Reading a minibinder's interface with an alpha/beta fold hydrolase

Our starting design is a 63-residue minibinder against an alpha/beta fold hydrolase from Chloroflexota.

Target: MVRGQRGWPWMYLNLPYLGEAEAAYNKGDLELVAEIETQIWFQGGGRTAAQVSPTMRQLAYEMNYRALTHEAKKLGKRLPDAAVPSAERLGELNIPTLIIVGEHDIPYITAAADYMLERIPSAHKAIMADAAHLPNMDHPAEFQRLVGAFLAGLRIST

Starting binder: MRVTVHSFFGGRRFVFDDPDEFLRALRGDDDDDEDLLEYFFLRSPLSGSRFSPFDPIWVITAD

Backbone model:
Amino acid sequence: MVRGQRGWPWMYLNLPYLGEAEAAYNKGDLELVAEIETQIWFQGGGRTAAQVSPTMRQLAYEMNYRALTHEAKKLGKRLPDAAVPSAERLGELNIPTLIIVGEHDIPYITAAADYMLERIPSAHKAIMADAAHLPNMDHPAEFQRLVGAFLAGLRIST
Amino acid sequence: MRVTVHSFFGGRRFVFDDPDEFLRALRGDDDDDEDLLEYFFLRSPLSGSRFSPFDPIWVITAD
């Protein structure tokens, strides 16, 4: 059973639609898994390989491939204890919150972003044009500008 | 100001006590240049990503 049924039903119901990546993973074809996942997550639902930066696409592919082969040595140094708010406790986040989502991210991610925006009292959402699941790689300068503006606004308010 | 990047589904987060360190990490041009990207990819298919929700959405909080 998937824990996400605590108010996140859309996030878990469509997992079987990644069947090609699952089949490749079960065969140990990690290169094919990385390629399929680059199409789904880096390119997104509205972009072809010709419509994204080839350098950044290759980087996303290589990083995912490395993660698939389990480069865990760096994870243990950066992971704090992980008490993650459940969907029904989002209203308890009473601090400034920025949600960034790419225009071409898959629909269930954009739906989750909207669900959080409605339930987190101090949340704001920014949609980045011509970006998908990794907007910081698609348009790093615009991503940094959005984050910088968010943080600068908080420094002025305090 | 403390900046936190949240993973709501993997239970992971990155905490930065210096906003300028966070902005520098986003550029990814030094020894820590892949930390945020590794955050996205290291909860990867070995953890069953094809059968679990993808995490994270870029959710950034500051206090």

The binder's last strand pairs with the target backbone at P96, L98 and I100. Its first helix rests on target F143, Q144, V147 and L151, while its second helix reaches target M63. All structures and binding effects here are computed estimates, untested by experiment.

Each mutant is compared with the baseline, the best design so far, and only improvements carry forward. Changes always refer to binder residues.

1. Q: Binder P45, in the second helix, has no steady target contact. Can I order P45→L without worrying about losing binding? A: Yes, predicted binding holds steady. The pose shifts and contacts appear elsewhere, but leucine finds no lasting partner either. We keep proline.

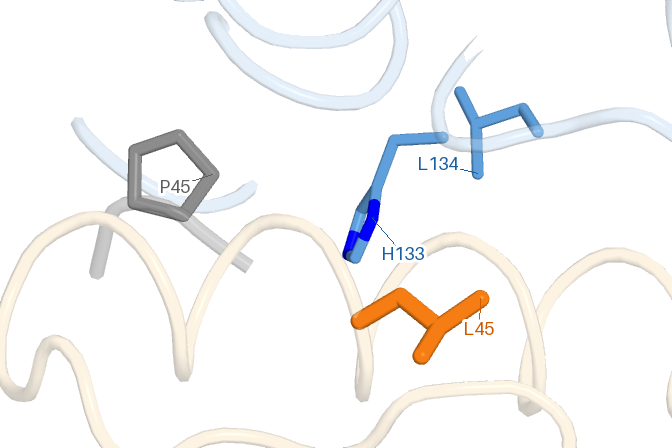
P45→L near target H133 and L134, with the old binder overlaid on the new pose (old side chain gray, new orange, target residues blue). Each close-up shows one of several predicted models, with close polar atoms joined by dashes; the text follows the consensus of the predictions, so the two can differ.

2. Q: Binder R13, in the second strand, has no steady contact, and loop residue S49 hydrogen-bonds to target E37. Which way does binding move with R13→V and S49→E? A: Upward, in the prediction. The pose shifts: valine grazes target V84, while glutamate packs against target K77 and R78 and hydrogen-bonds to the R78 backbone. An acid plausibly suits those basic neighbors, though either change could be responsible. Both enter the baseline.

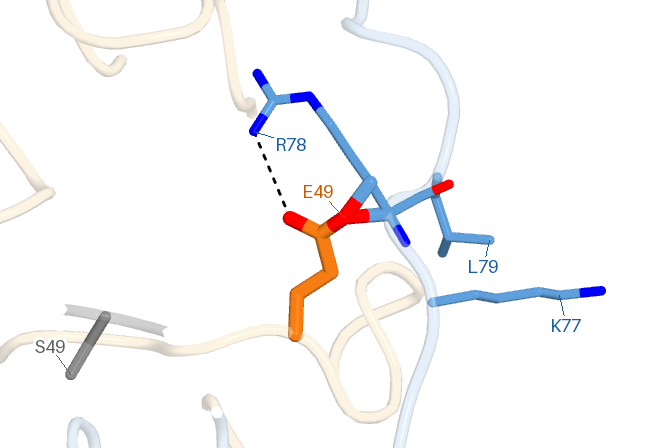
S49→E with target K77, R78 and L79, the old binder overlaid on the new pose.

3. Q: Binder P19, in the first helix, brushes target L151 and R155; loop residue E34 brushes target L59 and R66. With P19→L and E34→P, would binding remain the same? A: No, it is expected to decrease. The mutant has no reliable placement. Proline may restrict the loop, but such light contacts explain little, and we cannot separate the changes.

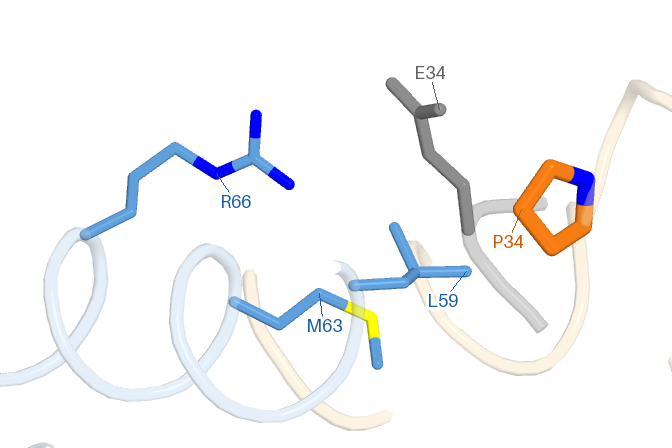
E34→P near target L59, M63 and R66, overlaid on the earlier design's pose.

4. Q: Binder L26, in the first helix, lies against target F143 and V147, its backbone bonded to Q144. Binder T61, in the last strand, contacts target I95 and T97. How do L26→D and T61→S change affinity? A: They lower predicted affinity, and no convincing pose emerges. Charge on a hydrophobic patch is a likely cost, though losing threonine's methyl group may also matter.

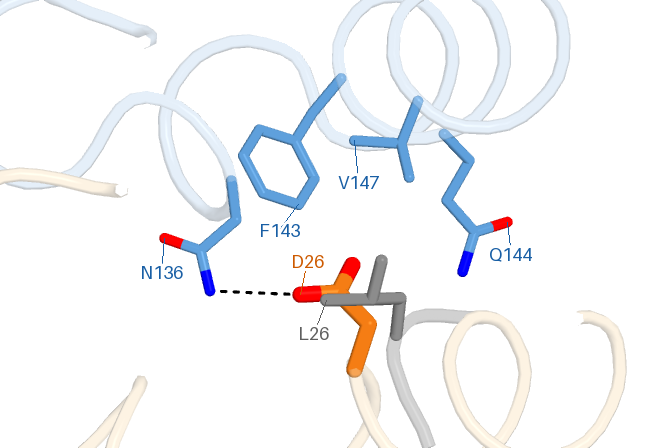
L26→D with target N136, F143, Q144 and V147.

5. Q: Binder loop residue S52 hydrogen-bonds to target N64. Should we consider S52→Y a downgrade? A: Yes, a predicted downgrade. Tyrosine loses that bond and only skims target E37. The pose shifts, and binder E49 lets go of target K77 and R78, suggesting that the ring is too bulky here.

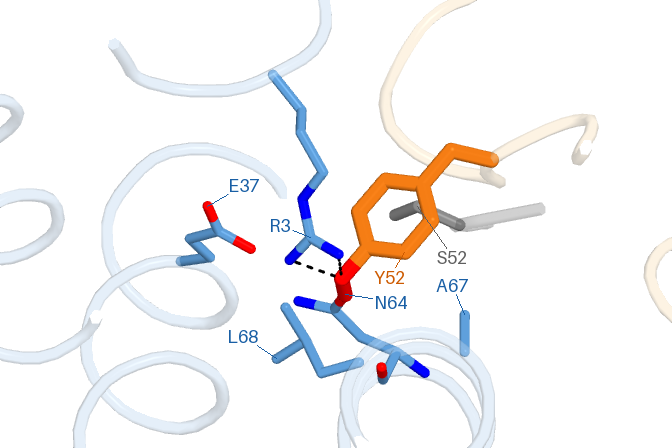
S52→Y with target E37, N64, A67 and L68.

6. Q: Binder G11, in a loop, lightly touches target D81, A82 and V84. Can I order G11→K without risking binding? A: Yes, modeled binding should hold steady. Lysine settles against target D81, but no salt bridge appears, so opposite charges nearby need not bring a gain. Glycine stays.

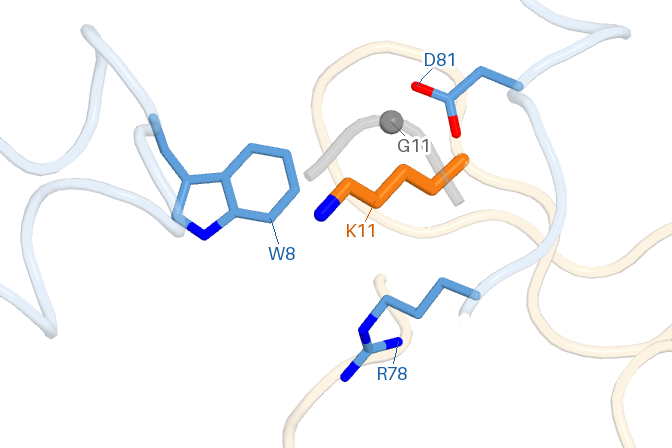
G11→K with target W8, R78 and D81.

7. Q: In the binder's loops, D33 grazes target M56 and R50 grazes target A67. Binder W58 packs against target I100, P135, N136 and F143 and pairs with the I100 backbone. Which way does binding go with D33→E, R50→Q and W58→E? A: Downward: predicted binding deteriorates, with no dependable pose. Replacing a well-packed ring with an acid is the natural suspect, although this mutant cannot isolate it.

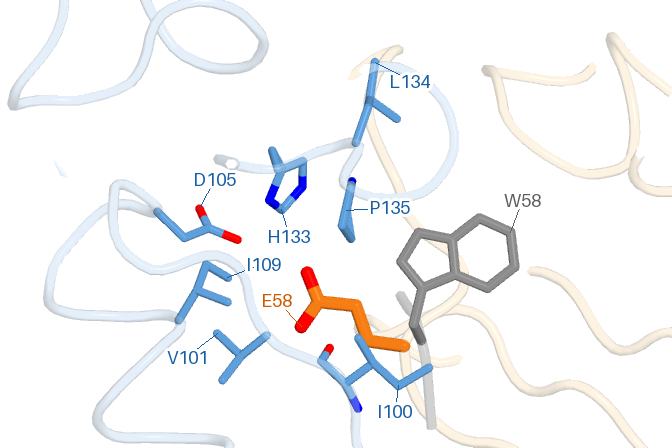
W58→E with target I100, H133, L134 and P135.

8. Q: Binder P19 still brushes target L151 and R155, binder L26 sits on the target's F143 and V147 patch, and binder R50 skims target A67. With P19→A, L26→V and R50→D, would binding remain the same? A: No, it is predicted to increase. Alanine keeps the light contacts, valine covers target F143, Q144 and V147, and aspartate grazes target A67 and H70. Binder W58 gains a hydrogen bond to the target H133 backbone. Valine preserves the hydrophobic character that aspartate removes at 26, but no single change can claim the gain. All three carry forward.

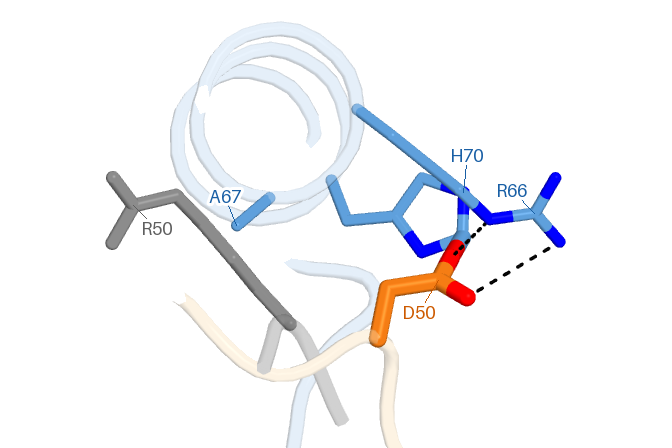
R50→D with target R66, A67 and H70, the old binder overlaid on the new pose.

9. Q: Binder P45 still lacks a steady partner. How does P45→Y change affinity? A: It probably raises it, according to the model. Tyrosine packs against target H70, and binder E38 gains a salt bridge to target R66, though some contacts elsewhere lapse. Leucine brings no gain on an earlier baseline, so the ring's reach may matter more than removing proline. We adopt tyrosine.

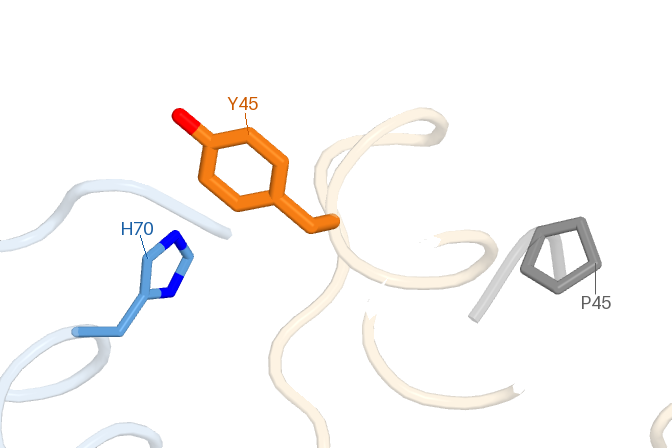
P45→Y with target H70, the old binder overlaid on the new pose.

10. Q: Binder loop residue P53 rests on target M63 and N64. Is P53→L a downgrade? A: Yes, a large predicted downgrade. Leucine keeps both contacts and adds target A60, yet binder F9 loses target P9 and Y12, and binder V26 loses target V147. Proline's rigidity may hold the loop in a shape that seats the whole binder.

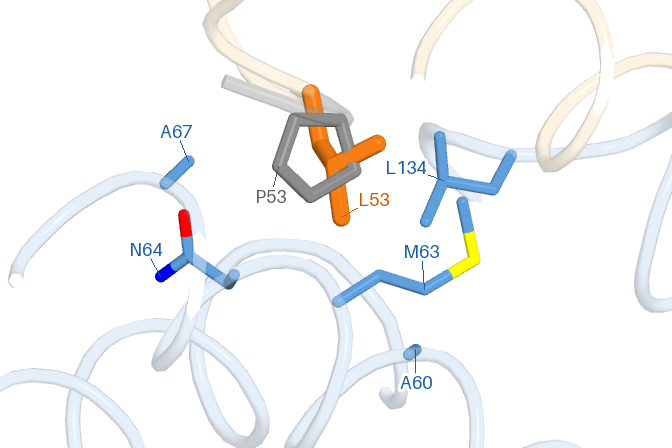
P53→L with target A60, M63, N64 and A67.

11. Q: Binder F8, in a loop, contacts target Y108, A112 and M116. Can I order F8→V without losing binding? A: Yes, computed binding is about the same. Valine trades those contacts for target W8, so a large ring seems dispensable here. The baseline keeps phenylalanine.

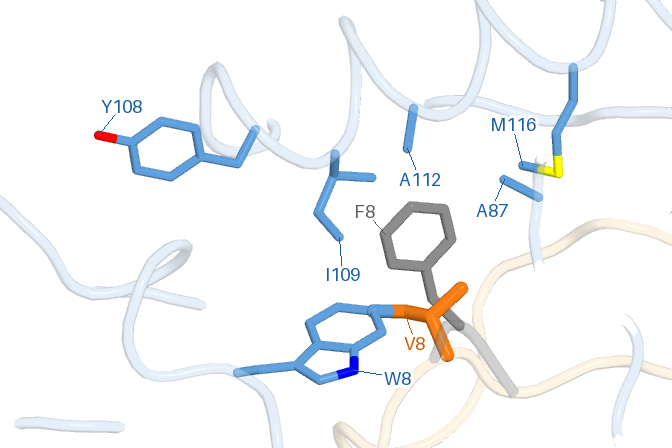
F8→V with target W8, Y108, A112 and M116.

12. Q: Binder W58 lies among target I100, P135, N136 and F143 and hydrogen-bonds to the H133 backbone. In which direction does W58→F move binding? A: Downward, by prediction. Phenylalanine preserves the backbone pairing and most packing, but loses the packing on target I100 and the bond to H133. It is smaller and lacks tryptophan's ring NH, which likely explains why aromatic character alone falls short.

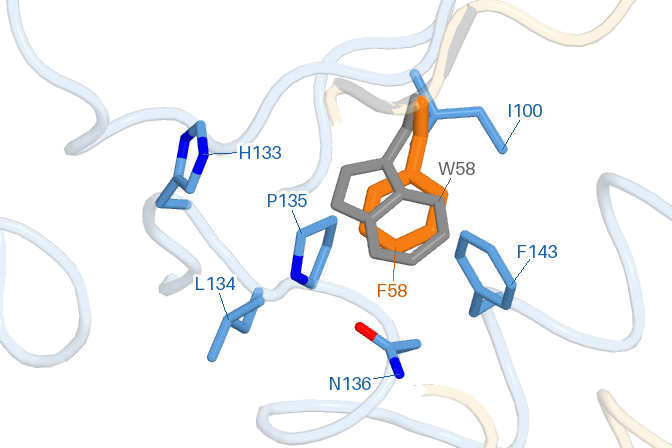
W58→F with target I100, H133, P135, N136 and F143.

13. Q: Binder loop residue G48 makes a backbone hydrogen bond with target K77. If G48→Q were the only difference, would binding remain the same? A: Yes, it is expected to. The bond survives, as suits an interaction that uses no side chain. We retain glycine.

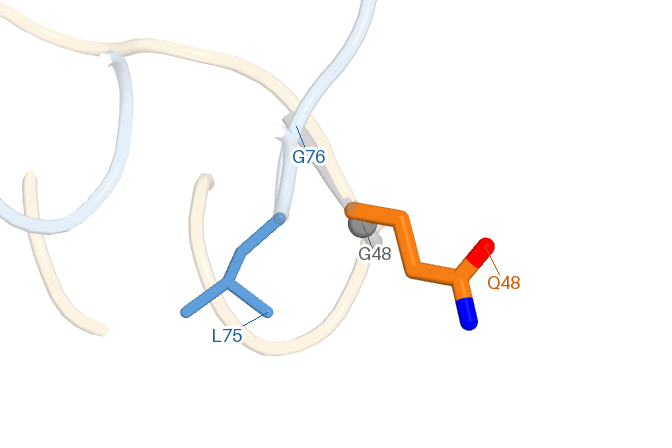
G48→Q with target L75 and G76.

14. Q: In the binder's second helix, L37 contacts target M63, L134 and M137, and Y45 contacts target H70. Binder E49 now rests on target L79. How do L37→P, Y45→I and E49→K change affinity? A: They sharply lower predicted affinity. The pose shifts, and none of the new residues holds a steady contact. Proline can break the helix, isoleucine lacks the ring, and lysine brings positive charge toward a basic loop; any could contribute.

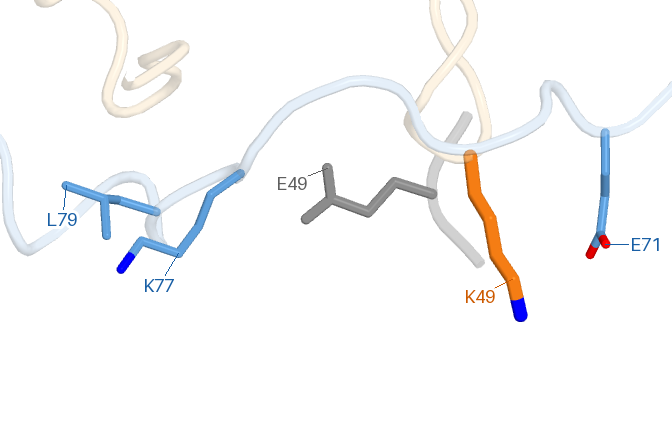
E49→K with target E71, K77 and L79.

15. Q: Binder loop residue D35 just reaches target M63 and M137. Should D35→N count as a downgrade? A: No, a predicted upgrade. Asparagine's contacts remain light, extending to target L59 and N136, and binder F41 gains target A67. A neutral amide may sit more comfortably than an acid beside methionines. Asparagine joins the baseline.

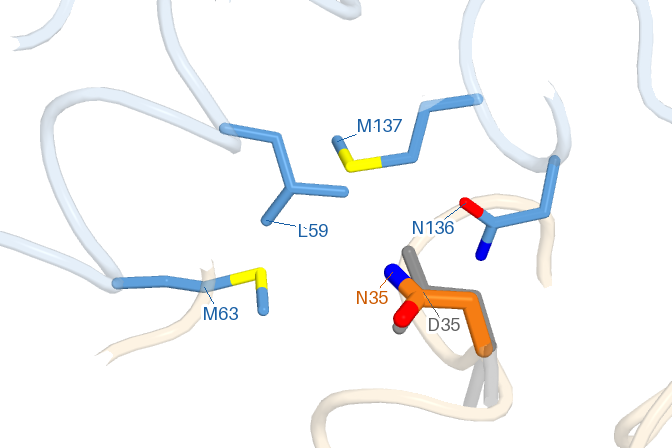
D35→N with target L59, M63, N136 and M137.

16. Q: Binder L23, in the first helix, packs against target V147 and L151. Can I order L23→F without worrying about binding? A: No, predicted binding drops steeply. The ring adds target Q144 and G148, but binder D20 loses its salt bridge to target R155, and binder F9 loses target W8 and P9. Extra bulk may wedge the binder out of position.

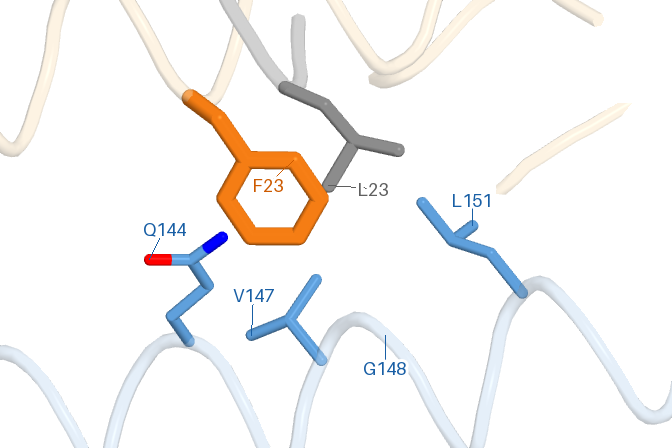
L23→F with target Q144, V147, G148 and L151.

17. Q: Binder loop residue I57 makes glancing contact with target I109 and M116. Which way does binding move with I57→V? A: The model shows essentially no change. Valine still grazes target M116, and the missing carbon apparently contributes little. Isoleucine stays.

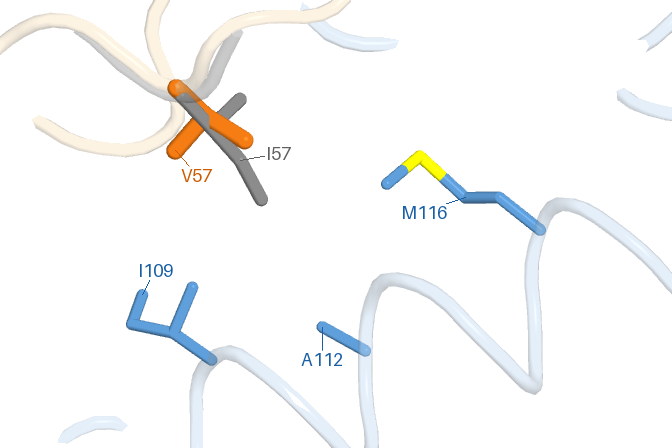
I57→V with target I109, A112 and M116.

18. Q: Binder F41, in the second helix, leans on target R66 and A67. If F41→Q were the only difference, would binding remain the same? A: No, it is predicted to increase. Glutamine hydrogen-bonds to target R66 and the M63 backbone, although binder E38 loses its salt bridge to R66. An amide seems to suit this partly polar surface better than a ring. We keep glutamine.

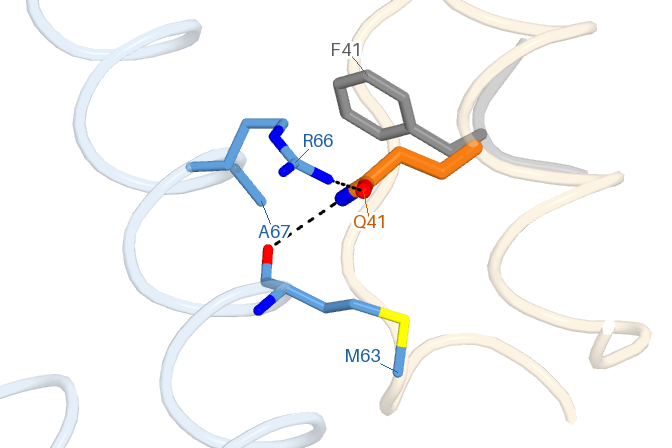
F41→Q with target M63, R66 and A67.

The best design carries R13→V, P19→A, L26→V, D35→N, F41→Q, P45→Y, S49→E and R50→D. Its predicted binding is far better than the start's, and its interface is modeled with confidence.

Final binder: MRVTVHSFFGGRVFVFDDADEFLRAVRGDDDDDENLLEYFQLRSYLSGEDFSPFDPIWVITAD

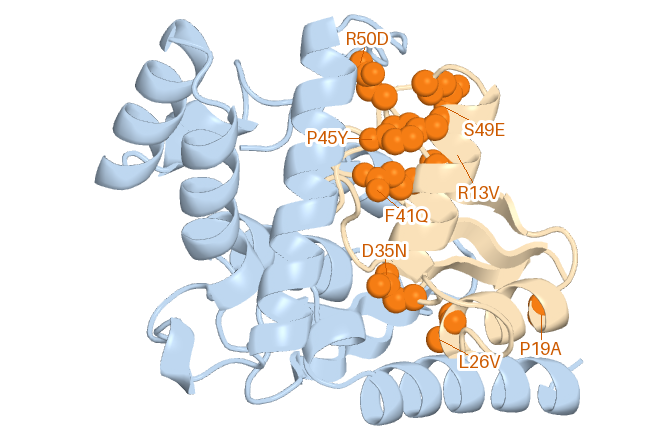
The final complex, target pale blue and binder pale orange, with side chains that differ from the start as orange spheres.

What does this target want? The predictions favor a binder strand paired with target P96, L98 and I100, with tryptophan at binder position 58 to pack among target I100, P135 and F143 and bond to H133. Against target F143, V147 and L151, they favor modest aliphatic side chains, binder L23 and V26, alongside binder D20 bridging to target R155.

Across the target's L59 to H70 surface, they favor a mixture: hydrophobic packing from binder L37, neutral amides at 35 and 41, tyrosine at 45 and proline at 53. The acids at 49 and 50 come from successful combinations, so their individual value is uncertain. Binder positions 8, 11, 48 and 57 tolerate the substitutions tried.

The predictions disfavor extra bulk at binder 23, 52 and 53 and phenylalanine at 58. Combined changes also caution against acids at 26 or 58 and proline at 34 or 37. Added local contact is a poor guide when other parts of the interface come loose.